# Mutational analysis of a minibinder designed against dihydrofolate reductase

Target, dihydrofolate reductase: MKLIAAVDKNWAIGYKNQLLVSIPSDMKQFRQKTTGHIVVMGRKTLESFPGGLPLKNRRNIVLTSNRNYQVKDAVIVHSEEELKEELKKYDTDEIFVIGGESIYRMLEPLCDEAFITKIDHSYQADAHFPNLDADPSWVLKEESEENTCFDLEYVFARYERE

Starting binder: GEAALEAEYNRLQAEADDVRRQIRATEARGDYGPRLRRLQREKAAIDVVNSPAYVALVGAINRSMHGLPDQ

Modelled complex:
């Protein structure tokens, strides 16, 4: 499976259920990489989307313990075991884990590739991604040239598990 | 549409980058006088991240990803 996230200098991904920052080129890369594939997320991530709506042109799989939770055009699973059973239906190369923190931590051991946008800033945050630079099983394979969004510098990085 | 909004955002970003380049060149010449102060004020007036163009572009990409109509 594949991880996709944008992180700050401390591997932070969010604050109060919101992204730290919106970078247009990063949003377009996310759309380009995930369209036509399977996306896996927690309920809070789905609810952070505009109108609480699933991502169009993707199979949306949402984990929540609330057994009465329903969203049009999303597959709802209620436990880690149900989630893993649902994921067996798909080619693992087609599955993108898109957050939040608990979902990243739960599924990271099953992932072998990560697309990480690394933002050169430190934000106030309450949610983090596992630090792949501190994990010897993960190796940085590709890193883009430096990009800017106004004064905010960032790069696109690709990691592989070895 | 998204393409027009991206073009507006890109023009604003390029303007900010150009002013930044002029500041660096002025500093490299050791010119810390009125020209540098004018350029610094000009740069400060370019607020790309809080601009209507940035807000509109982010909104358009989000609407596209969730099947919502363009504004």
């Amino acid at each position: 499976m594949k991880l996709i996230a944008a992180v700050d200098k401390n591997w932070a991904i969010g604050y109060k259920n919101q992204l730290l920052v919106s970078i247009p080129s990063d949003m377009k890369q996310f759309r380009q990489k995930t369209t036509g594939h399977i996306v896996v997320m927690g309920r809070k991530t789905l609810e952070s989307f505009p109108g609480g709506l699933p991502l169009k042109n993707r199979r949306n799989i949402v984990l929540t313990s609330n057994r009465n939770y329903q969203v049009k055009d999303a597959v709802i699973v209620h436990s880690e075991e149900e989630l893993k059973e649902e994921l067996k239906k798909y080619d693992t190369d087609e599955i993108f884990v898109i957050g939040g923190e608990s979902i990243y931590r739960m599924l990271e051991p099953l992932c072998d590739e990560a697309f990480i946008t690394k933002i050169d800033h430190s934000y106030q945050a309450d949610a983090h991604f596992p630090n792949l630079d501190a994990d010897p099983s993960w190796v940085l394979k590709e890193e883009s040239e430096e990009n800017t969004c106004f004064d905010l510098e960032y790069v696109f990085a690709r990691y592989e598990r070895e | 549409g998204e393409a027009a909004l991206e073009a507006e955002y890109n023009r604003l970003q390029a303007e900010a980058d150009d002013v930044r380049r002029q500041i660096r060149a002025t500093e490299a010449r050791g010119d810390y006088g009125p020209r540098l102060r004018r350029l610094q004020r000009e740069k400060a007036a370019i607020d790309v991240v809080n601009s209507p163009a940035y807000v509109a572009l982010v909104g358009a990409i989000n609407r596209s990803m969730h099947g919502l109509p363009d504004q």

All structures and binding outcomes here are computed predictions, with no experimental measurement behind them.

## 1. p.Ile61Leu

The p.Ile61Leu mutant is classified as affinity-neutral in prediction, so the starting design is kept. In binder helix 2, leucine lies against target Pro24, Met27 and Lys28, just as isoleucine does, and binder Met65 gains contact with Met27. This patch appears to accept either branching pattern.

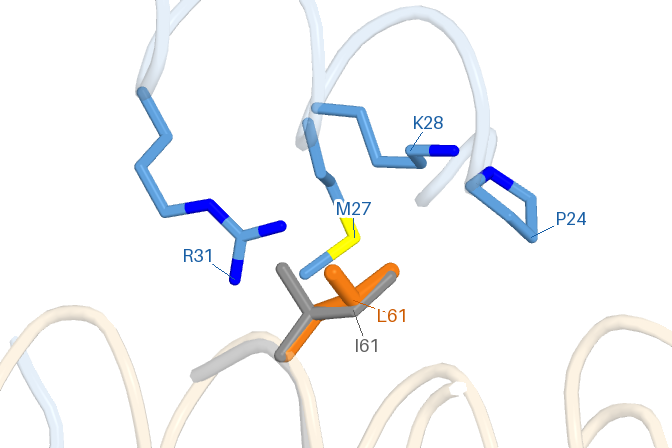
Binder p.Ile61Leu, with the old side chain gray, the new one orange, and target Pro24, Met27, Lys28 and Arg31 blue. These views use one predicted model apiece and draw its polar contacts as dashes; the text follows the consensus of the predictions, so the two can differ.

## 2. p.Val48Leu and p.Ile61Met

Given p.Val48Leu and p.Ile61Met, predicted binding stays about level, and neither is retained. Both helix 2 residues remain hydrophobic and keep their partners: Leu48 meets target Phe150, and Met61 covers target Pro24, Met27 and Lys28. Binder Leu68 reaches target Pro50, while binder Ser64 loses its hydrogen bond to target Arg31 and binder Met65 leaves target Phe30.

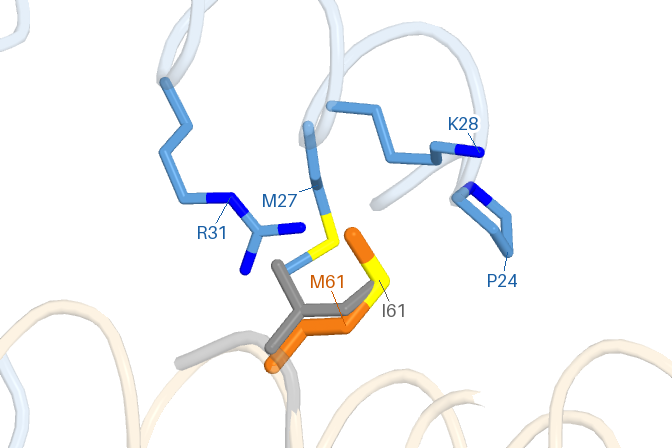
Binder p.Ile61Met beside target Pro24, Met27, Lys28 and Arg31.

## 3. p.Ile61Gln and p.Met65Tyr

With p.Ile61Gln and p.Met65Tyr, computed affinity worsens greatly, and the mutant is discarded. In the starting design, Ile61 covers the target's Pro24 patch, while Met65 rests against target Phe30, Arg31 and Leu55 and hydrogen-bonds through its backbone to target Lys56 and Arg58. The mutant cannot be placed reliably on the target. A polar amide on a nonpolar patch, a rigid ring replacing a flexible chain, or both could be responsible.

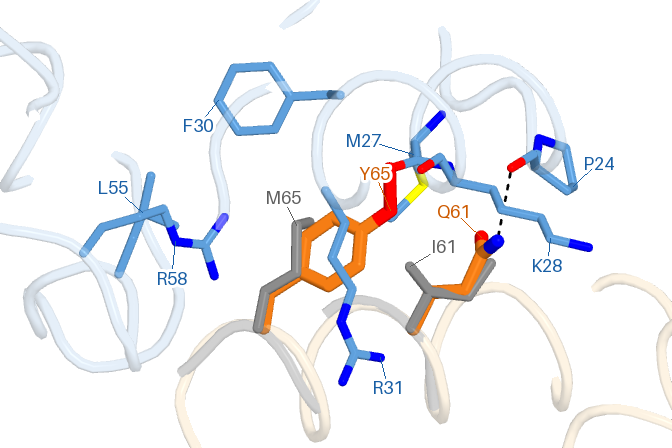
Binder p.Met65Tyr and p.Ile61Gln with target Pro24, Met27, Lys28, Phe30, Arg31, Leu55 and Arg58.

## 4. p.Glu2Lys

In silico, p.Glu2Lys should lower affinity, so the starting design stands. Glu2, at the start of binder helix 1, forms a salt bridge with target Arg31, whereas lysine puts a positive charge beside that arginine. Repulsion probably contributes to the loss. Binder Glu6 also loses its packing against target Lys28, and new contacts with target Met27, Thr148 and Cys149 do not compensate.

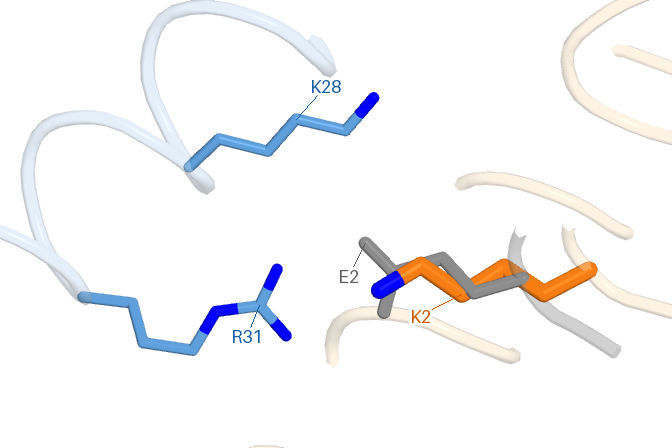
Binder p.Glu2Lys near target Lys28 and Arg31.

## 5. p.Tyr9Phe and p.Ala16Phe

The mutant carrying p.Tyr9Phe and p.Ala16Phe is predicted to stabilize binding and becomes the best design so far. In binder helix 1, position 9 sheds its hydroxyl but stays against target Pro24. Ala16 has no consistent partner, whereas Phe16 reaches target Phe150 and Asp151. The added packing is a plausible source of the gain, although neither mutation is tested alone.

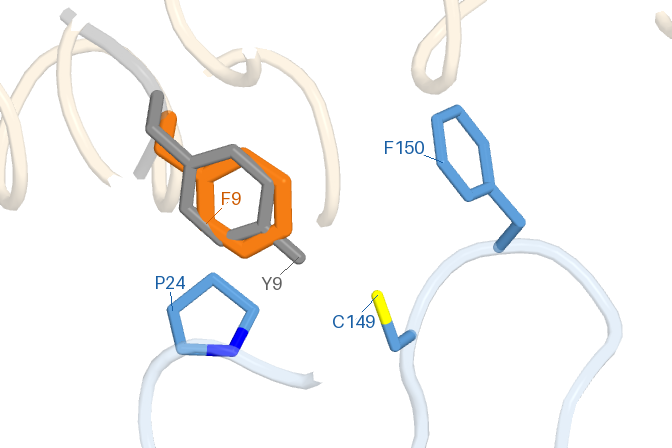
Binder p.Tyr9Phe with target Pro24, Cys149 and Phe150.

## 6. p.Arg20Lys and p.Met65Gln

For p.Arg20Lys with p.Met65Gln, the computed classification is affinity-neutral, and neither is kept. Binder Lys20 preserves arginine's salt bridge to target Asp151 but not that to Glu153. Binder Gln65 loses target Phe30, yet retains methionine's other contacts and adds a hydrogen bond to target Arg58. Conserved charge at 20 and a flexible chain at 65 may explain the tolerance.

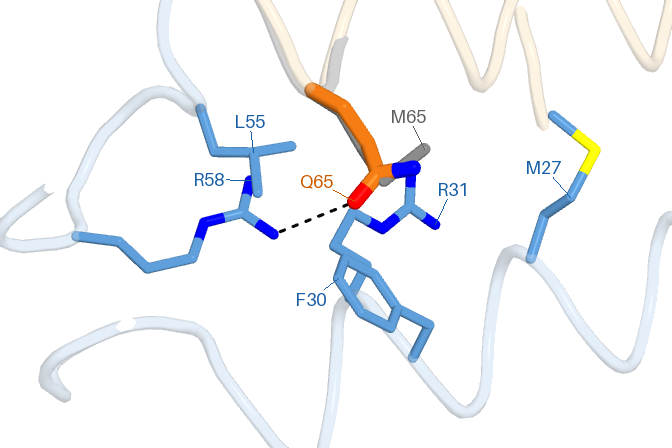
Binder p.Met65Gln among target Met27, Phe30, Arg31, Leu55 and Arg58.

## 7. p.Lys43Met and p.Tyr54Glu

Given p.Lys43Met and p.Tyr54Glu, modelled binding drops sharply, and the pair is rejected. In helix 2 of the best design so far, Lys43 forms a salt bridge with target Asp151, while Tyr54 contacts target Pro24 and Phe150 and hydrogen-bonds to the target's Ser22 backbone. No dependable bound arrangement emerges for the mutant. Losing the charge pair and replacing a packed ring with a carboxylate could each be costly.

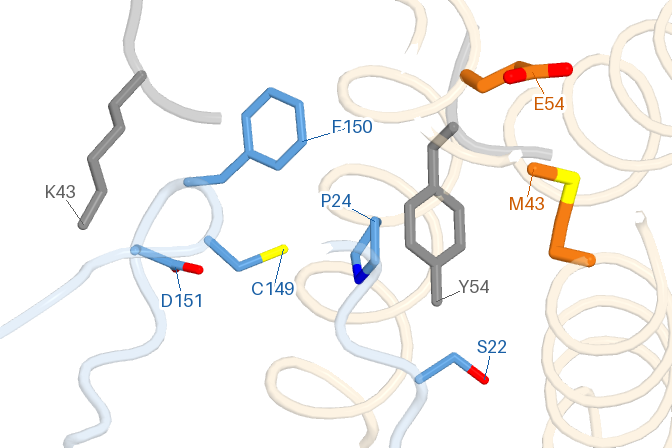
Binder p.Tyr54Glu and p.Lys43Met with target Ser22, Pro24, Cys149, Phe150 and Asp151.

## 8. p.Gly67Pro

With p.Gly67Pro, predicted affinity is maintained, and glycine stays. In the binder's terminal loop, Gly67 only grazes target Lys56, whereas proline settles against both Leu53 and Lys56. However, binder Met65 loses contact with target Leu55 and Arg58, and binder His66 loses its hydrogen bond to the target's Leu53 backbone. Gains and losses may cancel.

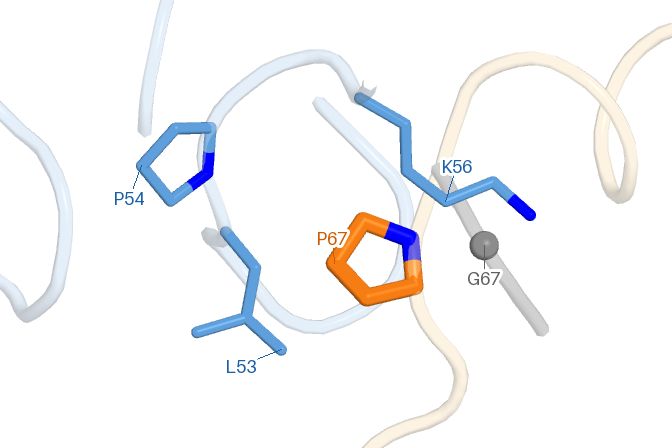
Binder p.Gly67Pro beside target Leu53, Pro54 and Lys56.

## 9. p.Glu2Gln and p.Gln13Leu

In silico, p.Glu2Gln with p.Gln13Leu should lower affinity substantially, and neither is adopted. Binder Gln2 lacks glutamate's salt bridge to target Arg31. In helix 1, binder Gln13 hydrogen-bonds to target Thr148 and the Phe150 backbone while touching Cys149, but leucine offers only nonpolar contact with Phe150. Both mutations remove polar interactions, and this mutant cannot separate their costs.

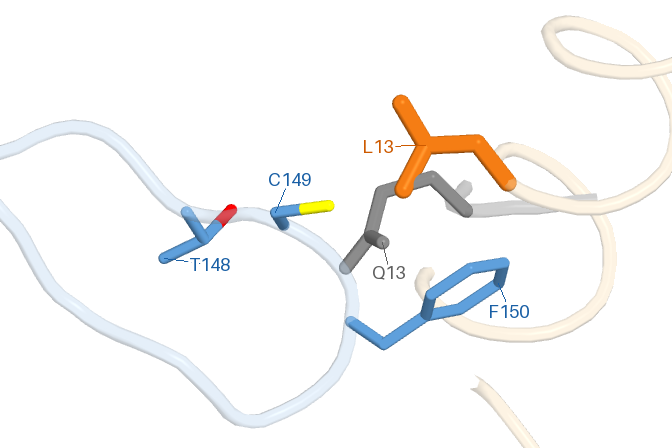
Binder p.Gln13Leu with target Thr148, Cys149 and Phe150.

## 10. p.Pro52Lys

The computed verdict on p.Pro52Lys is stabilizing for binding, and the mutation joins the best design so far. Neither residue makes lasting contact with the target, so the effect is probably indirect. Proline lacks a backbone amide hydrogen, and replacing it may let helix 2 settle differently. Consistent with this, binder Asp47 and Asn50 replace Val48 and Val49 against target Phe150, and binder Tyr54 reaches target Cys149.

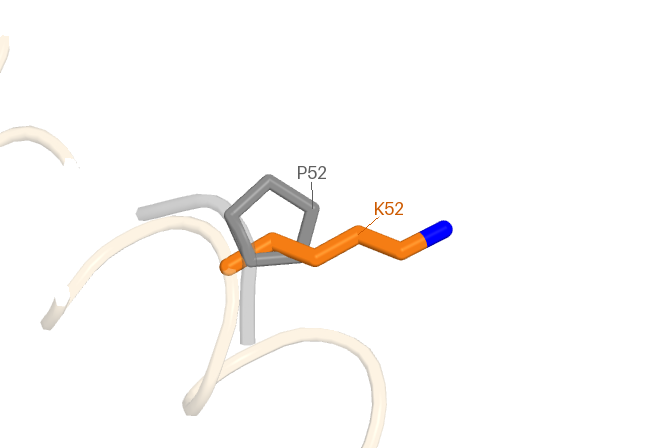
Binder p.Pro52Lys, with no target residue near enough to be drawn.

## 11. p.Gln13Phe and p.Ser51Asp

The mutant with p.Gln13Phe and p.Ser51Asp is classified as strongly affinity-reducing in prediction and is set aside. Binder Phe13 contacts target Phe150 but forfeits glutamine's hydrogen bonds, and binder Asp17 loses its own bond to target Thr148. Binder Ser51 only brushes Phe150, and Asp51 has no regular partner. A second large loss involving Gln13 suggests that its amide matters, although both mutants carry another mutation.

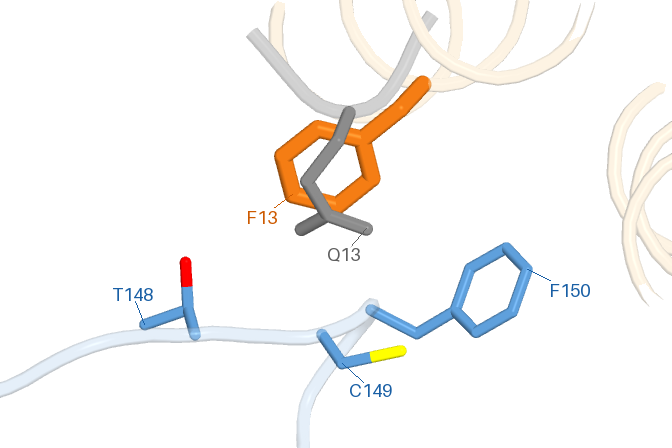
Binder p.Gln13Phe with target Thr148, Cys149 and Phe150.

## 12. p.Phe16Leu and p.Leu57Phe

Given p.Phe16Leu and p.Leu57Phe, expected binding stays level, leaving the best design so far unchanged. Binder Leu16 keeps target Phe150 but gives up Asp151, and binder Phe57 takes over leucine's contact with target Pro24. Binder Gln13 and Asp17 lose their hydrogen bonds to target Thr148. This hints that the surviving bond from Gln13 to the target's Phe150 backbone is the more valuable one.

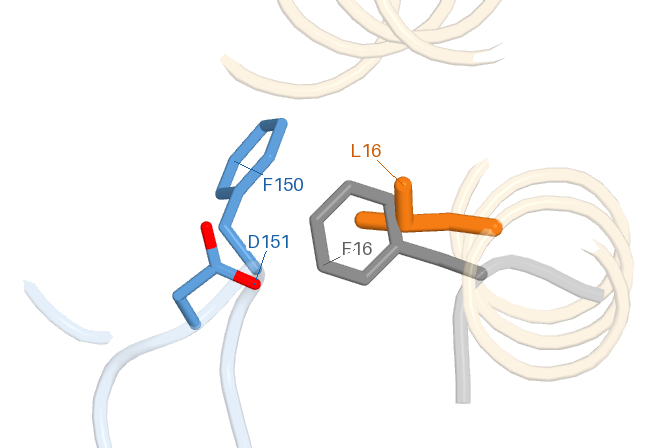
Binder p.Phe16Leu beside target Phe150 and Asp151.

## 13. p.Glu2Met and p.Asp47Val

With p.Glu2Met and p.Asp47Val, modelled affinity is maintained, and neither is carried forward. Binder Met2 trades the salt bridge with target Arg31 for a marginal contact, while binder Val47 meets target Phe150 as aspartate does. The bridge may therefore be dispensable, with the earlier lysine penalty reflecting repulsion. Alternatively, a benefit from valine could mask its loss.

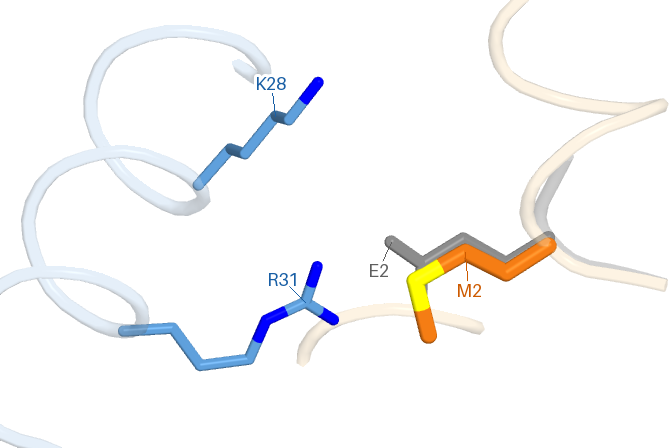
Binder p.Glu2Met near target Lys28 and Arg31.

## 14. p.Asn62Gln

In silico, p.Asn62Gln should not appreciably alter affinity, and asparagine is kept. Late in binder helix 2, Asn62 lies against target Pro50. Glutamine, one methylene longer, holds that contact and also reaches target Met27, but the extra reach appears to add little.

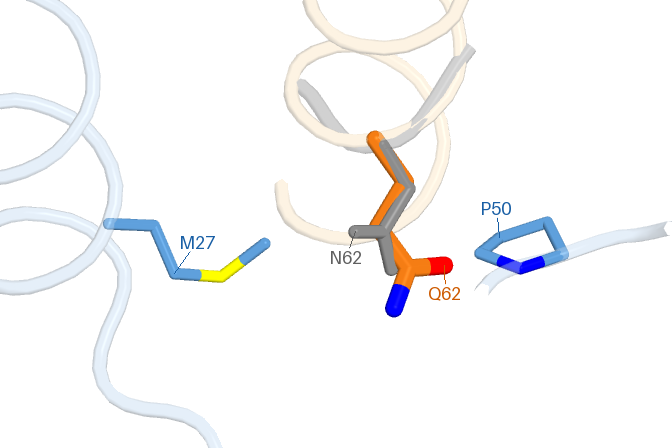
Binder p.Asn62Gln with target Met27 and Pro50.

## 15. p.Arg20Val

The p.Arg20Val mutant is predicted to destabilize binding and is rejected. From binder helix 1, Arg20 lies along target Asp151 and forms salt bridges with it and Glu153. Short, uncharged valine scarcely reaches Asp151. Together with the tolerated lysine in mutant 6, this suggests that the acidic patch needs a long, positively charged partner.

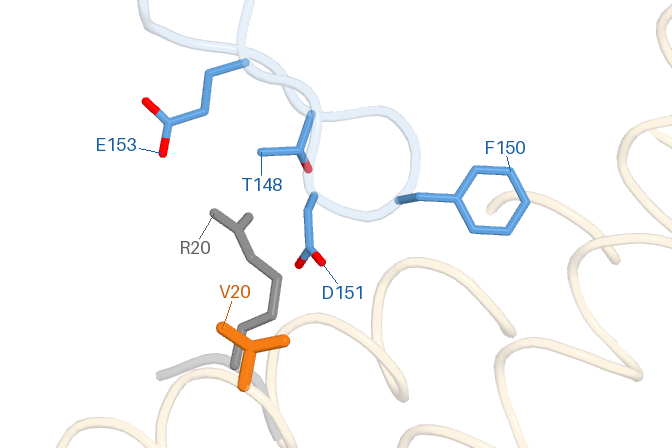
Binder p.Arg20Val with target Thr148, Phe150, Asp151 and Glu153.

## 16. p.Asp47Leu and p.Asn50Leu

For p.Asp47Leu with p.Asn50Leu, the computed classification is affinity-enhancing, and both enter the best design so far. These helix 2 positions contact target Phe150 before and after mutation. Leucines probably suit the aromatic ring better because they bury nonpolar surface without stripping water from polar groups. Binder Gln13 also gains packing against target Thr148, while binder Arg24 loses a salt bridge to target Glu153. Neither leucine can be credited alone.

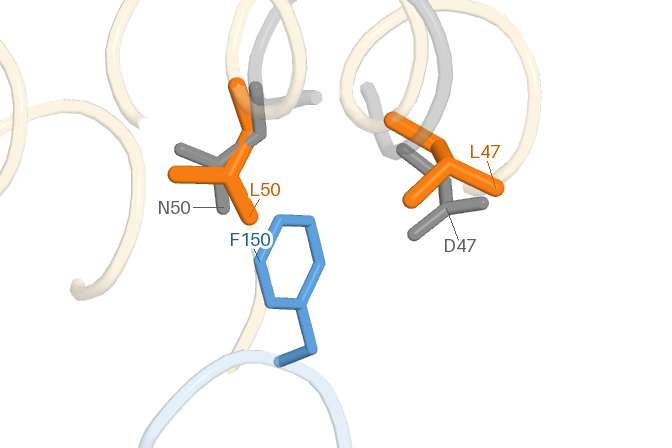
Binder p.Asp47Leu and p.Asn50Leu beside target Phe150.

## 17. p.Gly67Met

Given p.Gly67Met, predicted binding stays level, and the mutation is not retained. Where the loop glycine only skims target Lys56, methionine spreads across Leu53, Pro54 and Lys56. Binder Tyr54, Val58 and Asn62 meanwhile lose packing against target Ser22, Pro24 and Pro50, respectively. As with proline here, local gains may be offset elsewhere.

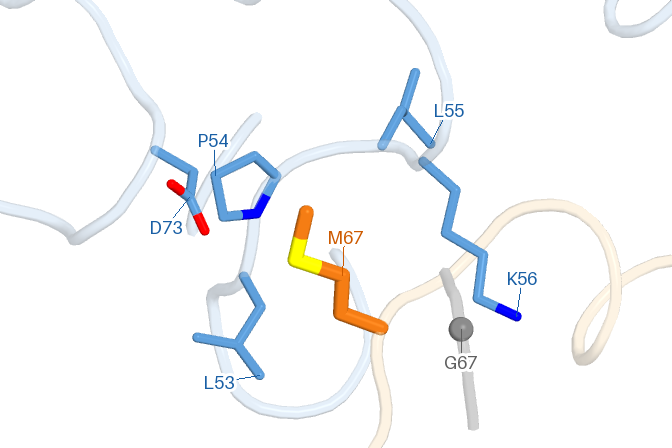
Binder p.Gly67Met with target Leu53, Pro54, Leu55, Lys56 and Asp73.

## Final design

The best design overall is mutant 16: GEAALEAEFNRLQAEFDDVRRQIRATEARGDYGPRLRRLQREKAAILVVLSKAYVALVGAINRSMHGLPDQ

It carries p.Tyr9Phe, p.Ala16Phe, p.Asp47Leu, p.Asn50Leu and p.Pro52Lys. Its predicted binding is far better than that of the starting design, and its interface is modelled with confidence.

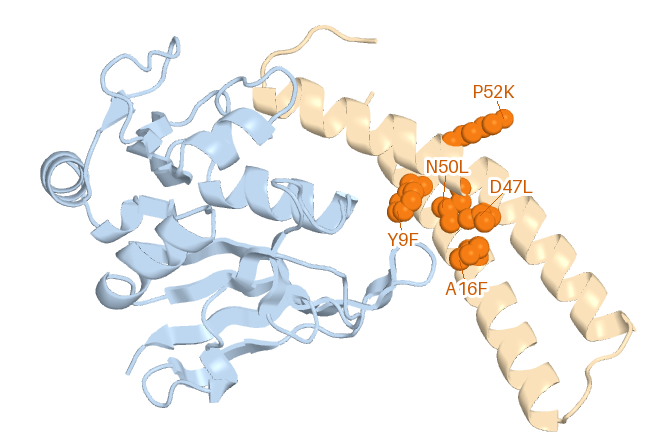
The final complex, with the target pale blue, the binder pale orange and side chains that differ from the start as orange spheres.

## What the predictions favor

Around target Phe150, the predictions favor sizeable hydrophobic side chains: leucines at binder positions 47 and 50, and phenylalanine or leucine at 16. Lysine is preferred to proline at binder position 52, apparently through its effect on helix 2. Polar partners accompany this packing, with binder Gln13 bonding to the Phe150 backbone and a long cation at binder position 20 facing target Asp151 and Glu153, supported by binder Lys43 at Asp151.

Target Pro24 and Met27 are covered by binder Phe9, Tyr54, Leu57, Val58 and Ile61, and the hydrophobic exchanges tried at 57 and 61 are tolerated. Binder Met65 and His66 engage the target loop around Leu55, with flexible glutamine also accepted at 65. Extra bulk at binder positions 62 and 67 brings no clear predicted benefit.

The predictions disfavor a positive charge at binder position 2, beside target Arg31, and a short, uncharged residue at 20. Hydrophobic replacements for binder Gln13 are also best avoided, as are p.Ile61Gln with p.Met65Tyr and p.Lys43Met with p.Tyr54Glu. These largest predicted losses all come from double mutants, so the share of each mutation remains uncertain.